Shaping a nanobody against an RpiR family regulator

The starting design is a 125-residue nanobody set against an RpiR family transcriptional regulator from Lactobacillales, possibly just one domain of it. Nothing here is measured: structures and outcomes alike are computed predictions.

Target: MELPNITDLSEVESAIYRYIIQNDEKIALMRVRDLAEGSHTSPTSVMRFIKKMGFDSFPEFKLHYKQKQTAVHEHSPSIDSYFDLLNRKNFKNNLEAQVDYFAEAIIRSSPVIFLGLGASGSIASYASRKIANLGYNSFALSDRSYPISSRLDPKRESLLIFLSVSGNTVEMVDIATQFAGNPLVKIGVITSDPTSRLGEKADYLLDYIGNNERAHIYYDLSSQIPSVFLLELIINSVRQKNQL

Starting nanobody: QVQLVESGGGLVQAGGSLRLSCAASGRTVSRLAIGWFRQAPGKEREFVAAISSSRDDTYYADSVKGRFTISRDNAKNTVYLQMNSLKPEDTAVYYCAAAYGHRSLYYVADIYDYWGQGTQVTVSS

The predicted pose of the binder on its target:
Amino acid sequence: MELPNITDLSEVESAIYRYIIQNDEKIALMRVRDLAEGSHTSPTSVMRFIKKMGFDSFPEFKLHYKQKQTAVHEHSPSIDSYFDLLNRKNFKNNLEAQVDYFAEAIIRSSPVIFLGLGASGSIASYASRKIANLGYNSFALSDRSYPISSRLDPKRESLLIFLSVSGNTVEMVDIATQFAGNPLVKIGVITSDPTSRLGEKADYLLDYIGNNERAHIYYDLSSQIPSVFLLELIINSVRQKNQL
Amino acid sequence: QVQLVESGGGLVQAGGSLRLSCAASGRTVSRLAIGWFRQAPGKEREFVAAISSSRDDTYYADSVKGRFTISRDNAKNTVYLQMNSLKPEDTAVYYCAAAYGHRSLYYVADIYDYWGQGTQVTVSS
């Protein structure tokens, strides 16, 4: 079952979620009432949230949560496991060709817009600035209400590059869907799940095997070292092609 | 992981027809871009036809346009290549390939992650 996107949570649901994240070590010991009190909500609201997540009861939620916590502890990353994130086996055999196609798309496009939420938004800003420093019309967005259409050149190819670990971030999927039918807008995607909703819409796709470290159901703590690595490869390819 | 198995190849006289099948397992074909490629002896692998993972848009090499038709049967998890009006120059090993995404690069073999074993098509004059 796919978990709800964190940005789709109501104000009450967000309060419950934040409390769970902040008290993760204690969740297995709590009753519904304890969680409701701690999150400043009602037991009814907590149960509605749990059921919305696909659990029939609070004990079932706690069992699933405890199993997830146990798996995280058993697979807690060591320093060596962080180095292993860049192991060649975590990337496709055709990586070099895919990096080249991505770089060529950047070179011929104006604008080149990087998109992401949360940590992916910060990485989007990082990547767009490095591309802009190479002389391209590039910037980053993390706000789905931005009027993207008014910034596009109707006579040139535009490139929207989505950064999403899950590939299912609702706001990013909505933007990608808006432009998927426009032949002058190409969609790039960097994700750990090529089968995701964003992956399906990609014209240029780079995917990786990540560590998939998630805490508290909704908060993705997976390392984005692979995504930054892929962006650095693309940026280097653009730089090399400029020198030729 | 996706596994692809081609079938339906064989020997046919010029002007005849064959239907190739590409059966997928591990993932539904509705979530995959599927391409057909062919390689004649001593030649490079070339694009034949593709069907996108969305909207079922179809694409054809100029050499087969109007003669070949690619289609998808989601119930059987299979993609077909109907080959009509076959010519001796259509003789090749035909490969089915699959990828996620890459809608703009359907003709580029390098973007396909999964490949079948190939099926021989021989068109006699």

Numbering is sequential along each chain, not by an antibody scheme. The nanobody's CDR3 loop makes most of the contacts, following target residues Ala202 to Leu205 into a strand and covering helical Gln98 and Tyr101. Binder Arg31 and Asp113 form salt bridges with target Glu200 and Lys92.

Each candidate is compared with the parent sequence, the best design so far. Mutations are always in the binder, and the residues they touch are the target's.

What comes of threonine in place of Ser52, glutamine in place of His102, lysine in place of Val108 and glutamate in place of Asp110? Ser52 has no stable contact, His102 meets Ala202 and Leu205, Val108 rests on Tyr101, and Asp110's backbone bonds to Asn94.

Result: Predicted binding is improved, and this becomes the parent. The old contacts persist, while Gln102 adds hydrogen bonds to Gln98 and the Leu205 backbone, and Glu110 reaches Tyr101. These bonds may explain the gain, though no mutation is isolated.

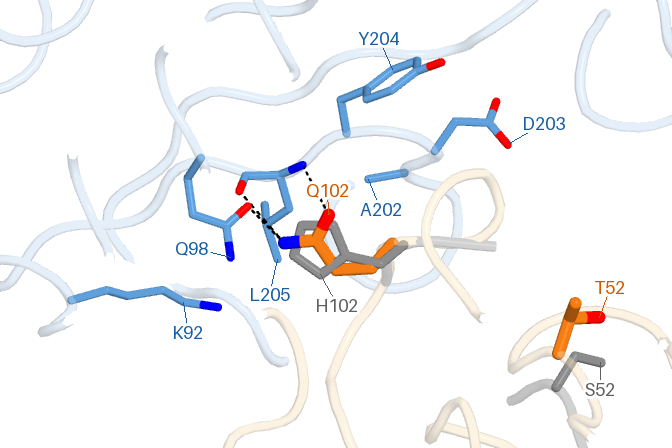
Glutamine at 102 and threonine at 52, with target Gln98, Ala202 and Leu205; old side chains are gray, new ones orange and target residues blue. Only one of the repeated predictions is pictured each time, with dashes for its possible hydrogen bonds; a bond that most other predictions lack is treated as absent in the text.

What about serine in place of Arg55, and glutamine in place of Gly101, Lys108 and Glu110? Arg55 grazes Gly181, Gly101 skims Gly199, Glu200 and Ala202, and the other two lie against Tyr101.

Result: The candidate scores far below the parent, with no reliable pose. Glutamine may crowd the space glycine occupies, but the cause is unresolved.

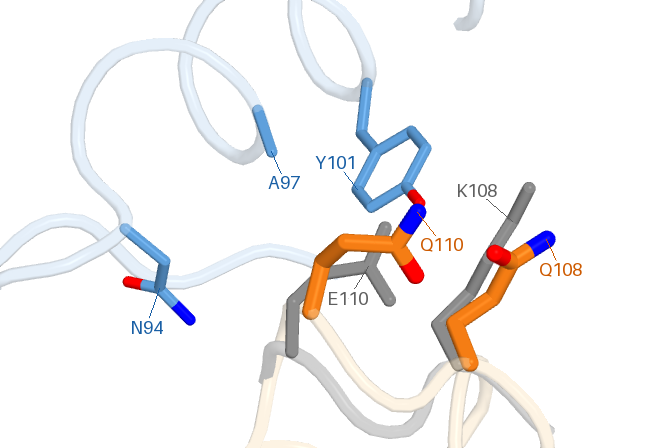
Glutamines at 108 and 110, with target Asn94, Ala97 and Tyr101.

How does leucine in place of Ser104 fare? This CDR3 serine hydrogen-bonds to Asp203 through backbone and side chain, and sits against Tyr204.

Result: It is predicted to bind far worse, and no convincing complex emerges. Leucine is probably too bulky this close to the target's backbone.

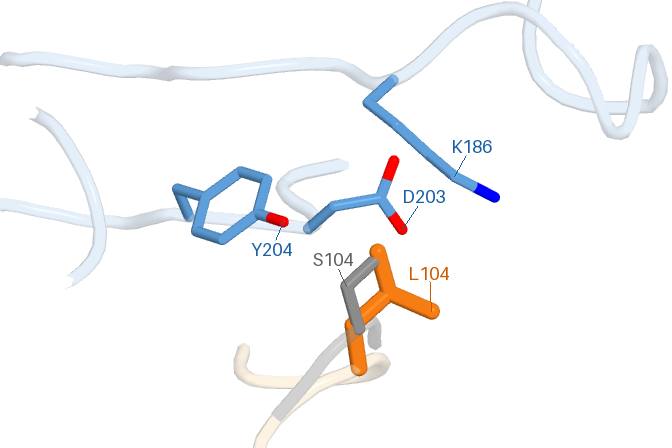
Leucine at 104, with target Lys186, Asp203 and Tyr204.

What follows from threonine in place of Ser53, glycine in place of Tyr100, arginine in place of Ser104 and methionine in place of Glu110? The originals contact, respectively, the Glu200 backbone, Pro194 and Thr195, Asp203 and Tyr204, and Asn94 and Tyr101.

Result: Predicted binding is sharply reduced, and the pose is uncertain. Bulk at 104 is a suspect, as is losing the aromatic ring at 100.

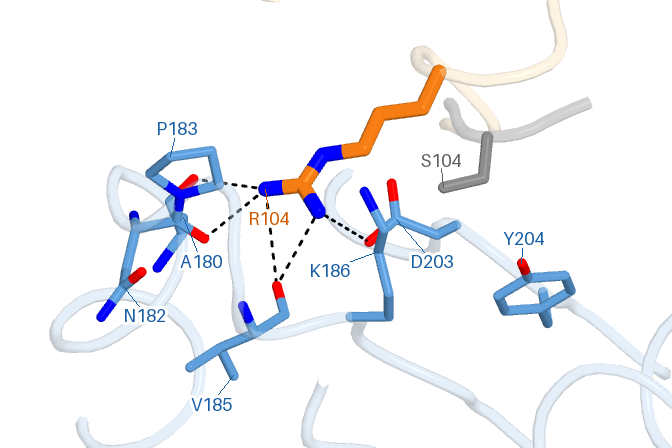
Arginine at 104, with target Lys186, Asp203 and Tyr204.

What happens with lysine in place of Arg31, aspartate in place of Arg55 and alanine in place of Ser104? Arg31 pairs with Glu200, Arg55 brushes Gly181, and Ser104 bonds to Asp203.

Result: The set is predicted to be about neutral, so the parent stays. Lys31 keeps the salt bridge and Asp55 loses contact, while binder Ser53 and Arg103 each drop a hydrogen bond. Ala104 preserves the backbone bond and packing, suggesting the serine hydroxyl is dispensable.

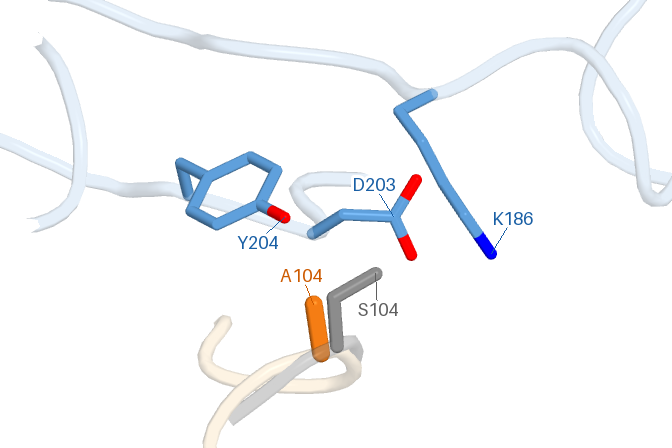
Alanine at 104, with target Lys186, Asp203 and Tyr204.

What does threonine in place of Ala99 do? This CDR3 alanine has no lasting target contact.

Result: The candidate scores above the parent and replaces it. Thr99 only grazes Lys92, which hardly explains the gain; it might steady the loop.

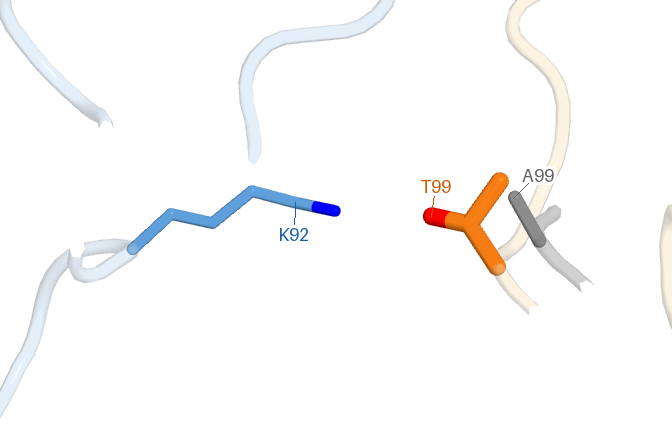
Threonine at 99, with target Lys92.

And aspartate in place of Arg55 alone? In this parent, the CDR2 arginine hydrogen-bonds to the Ala180 backbone.

Result: Predicted binding is essentially unchanged, and the parent is kept. Asp55 makes no regular contact, so the bond probably contributes little.

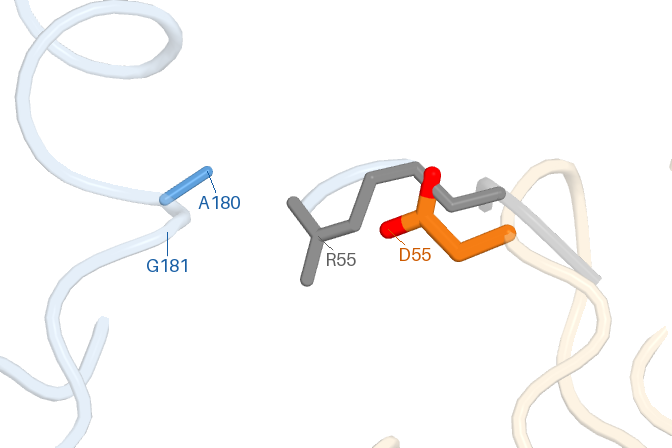
Aspartate at 55, with target Ala180 and Gly181.

What of leucine in place of Arg31, arginine in place of Leu105, isoleucine in place of Glu110 and leucine in place of Ile111? Arg31 holds Thr195 and Glu200. The other three surround Tyr101, also reaching Tyr204, Asn94 and Gln98 respectively.

Result: The combination is predicted to be strongly deleterious, with no dependable placement. Removing a salt bridge and putting charge against two aromatic rings are both plausible causes.

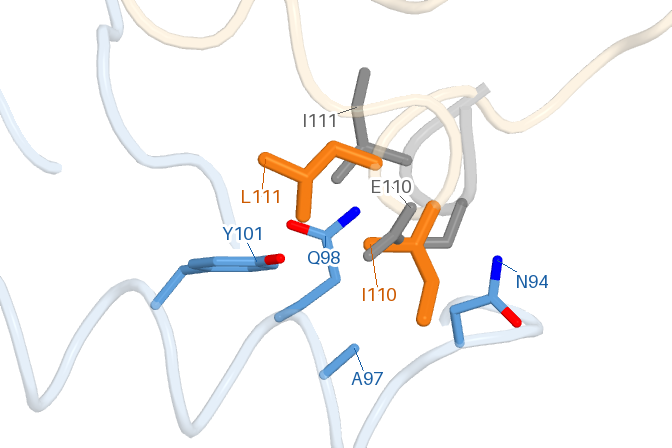
Isoleucine at 110 and leucine at 111, with target Asn94, Gln98 and Tyr101.

How does lysine in place of Arg103 compare? The arginine lies along Lys201 to Asp203, bonding to their backbones and forming a salt bridge with Asp203.

Result: Predicted binding is reduced. Lysine keeps the charge but loses both the salt bridge and the backbone bond with Asp203. Looser backbone pairing may be responsible.

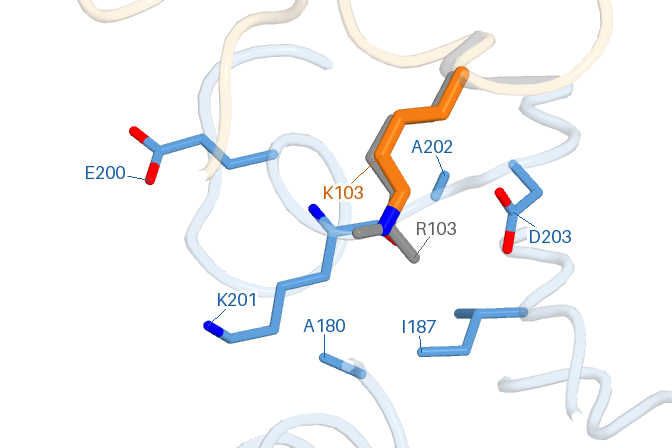
Lysine at 103, with target Lys201, Ala202 and Asp203.

What about valine in place of Ile34, aspartate in place of Arg55 and alanine in place of Ser104? Ile34, in CDR1, has no stable target contact, Arg55 bonds to Ala180, and Ser104 to Asp203.

Result: It scores level with the parent and is not adopted. Neither Val34 nor Asp55 engages the target, and Ala104 again keeps the backbone bond, which seems to suffice.

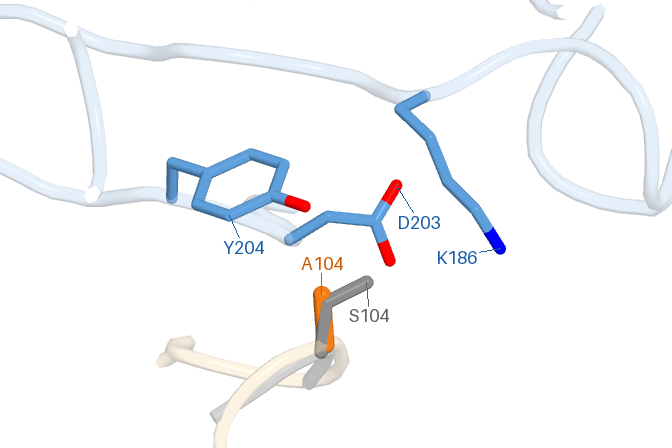
Alanine at 104, with target Asp203 and Tyr204.

What comes of alanine in place of Ser104, aspartate in place of Tyr107 and proline in place of Ala109? Of these CDR3 residues, only Ser104 consistently touches the target, at Asp203 and Tyr204.

Result: The mutations are predicted to be roughly neutral, and the parent stands. Ala104 sits as before, while Asp107 and Pro109 stay off the interface, probably explaining the tolerance.

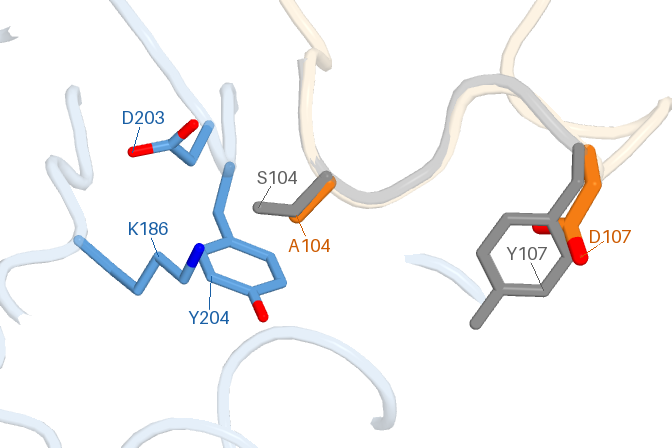
Alanine at 104 and aspartate at 107, with target Asp203 and Tyr204.

What happens with asparagine in place of Arg103, alanine in place of Ser104 and aspartate in place of Tyr107? Arg103 runs along Lys201 to Asp203, Ser104 meets Asp203 and Tyr204, and Tyr107 has no regular partner.

Result: This candidate is predicted to bind better, and all three mutations carry forward. Asn103 gives up the salt bridge but keeps the backbone pairing with Ala202 and Asp203, and its amide bonds to the Glu200 and Ala202 backbones. Binder Arg55 settles against Ala180 and Gly181. Asparagine is the likeliest contributor, since the other two mutations appeared in a neutral set, but it is not tested alone.

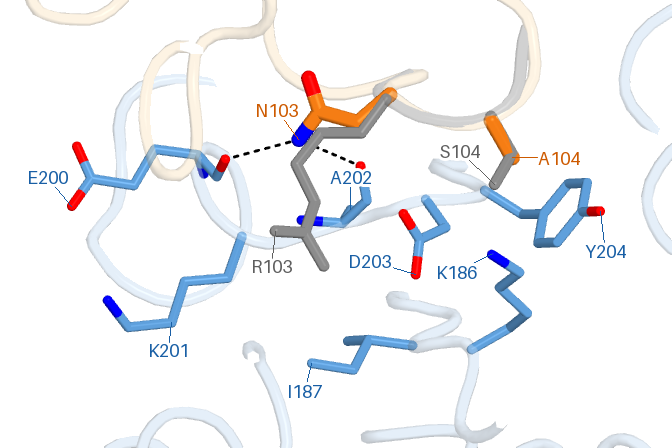
Asparagine at 103 and alanine at 104, with target Glu200, Ala202 and Asp203.

How does arginine in place of Ala104 fare? The alanine shares a backbone bond with Asp203 and nestles against Tyr204.

Result: It scores far below the parent. Arg104 approaches the target's positively charged Arg108 and Lys186, and binder Asn103 loses its backbone bond with Asp203. Repulsion may contribute, but the result with uncharged leucine also implicates size.

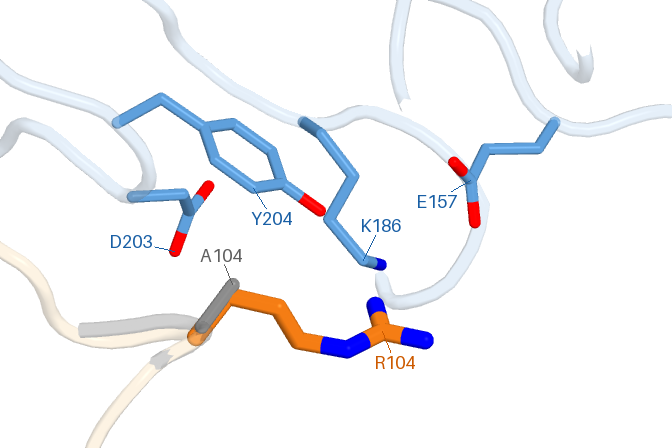
Arginine at 104, with target Lys186, Asp203 and Tyr204.

What of asparagine in place of Ser53, tyrosine in place of Ala104 and glutamine in place of Asp113? Ser53 bonds to the Glu200 backbone, Ala104 adjoins Asp203 and Tyr204, and Asp113 pairs with Lys92.

Result: Predicted binding is greatly reduced, with no trustworthy pose. This fits crowding at 104, although removing the salt bridge could also matter.

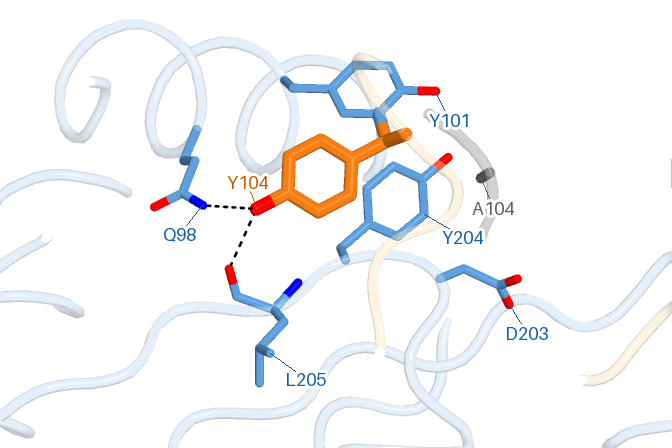
Tyrosine at 104, with target Tyr101, Asp203 and Tyr204.

What follows from valine in place of Thr99, glycine in place of Gln102 and valine in place of Lys108? Thr99 brushes Lys92, Gln102 engages Ala202 and Leu205, and Lys108 rests on Tyr101.

Result: The candidate is predicted to bind worse. Both valines keep their predecessors' contacts, and Gly102 retains only the Ala202 backbone bond. Losing Leu205 is a likely, though not isolated, cause.

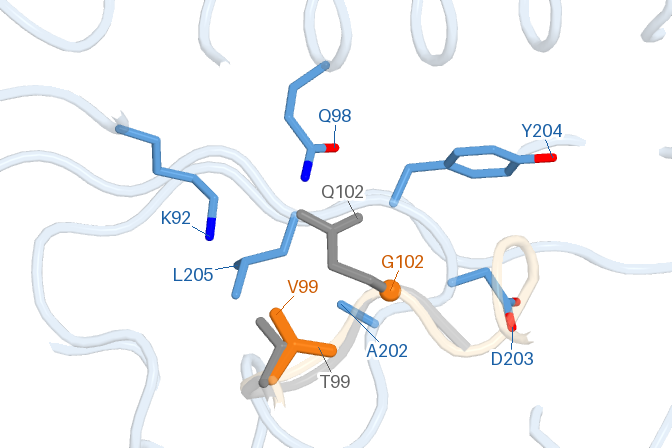
Glycine at 102 and valine at 99, with target Lys92, Ala202 and Leu205.

And valine in place of Gln102? The glutamine bonds to the Ala202 and Leu205 backbones and lies against Leu205.

Result: The mutation is predicted to be strongly deleterious. Val102 only skims Gln98, Ala202 and Asp203, and binder Asn103 loses its bond to Glu200. A short, branched side chain apparently misses Leu205 and disturbs the backbone pairing.

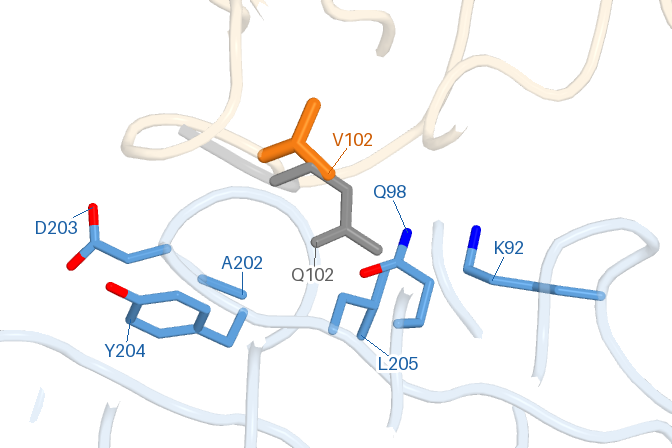
Valine at 102, with target Gln98, Ala202 and Leu205.

The best design carries Thr52, Thr99, Gln102, Asn103, Ala104, Asp107, Lys108 and Glu110. It scores far above the start, with a confidently predicted interface.

Final nanobody: QVQLVESGGGLVQAGGSLRLSCAASGRTVSRLAIGWFRQAPGKEREFVAAITSSRDDTYYADSVKGRFTISRDNAKNTVYLQMNSLKPEDTAVYYCAATYGQNALYDKAEIYDYWGQGTQVTVSS

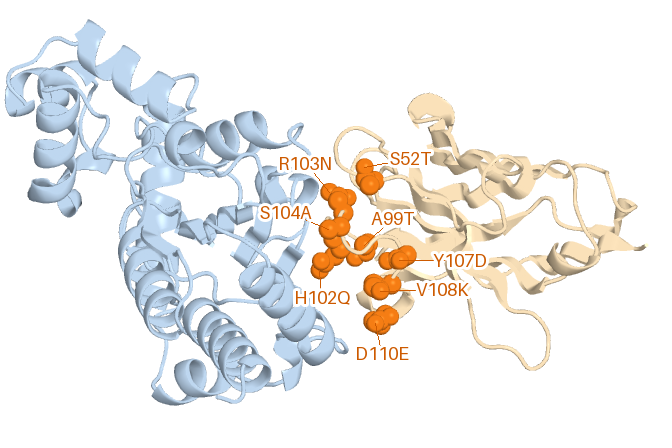
The whole final complex, with the target pale blue, the binder pale orange and side chains that differ from the start as orange spheres.

The predictions favor a CDR3 whose residues 102 to 104 pair with the backbone of target Ala202 and Asp203. That means glutamine at 102, long enough to reach Leu205, an asparagine amide at 103, and small alanine or serine at 104, supported by threonine at 99.

Around this core, the best model covers target Tyr101 with binder Leu105, Lys108, Glu110 and Ile111, lays Tyr100 on target Pro194 and Thr195, and keeps a positive charge at 31 and a negative one at 113, though none of these is tested singly. Positions 55 and 107 appear tolerant. The predictions argue against bulky or positive side chains at 104, lysine at 103, and valine or probably glycine at 102.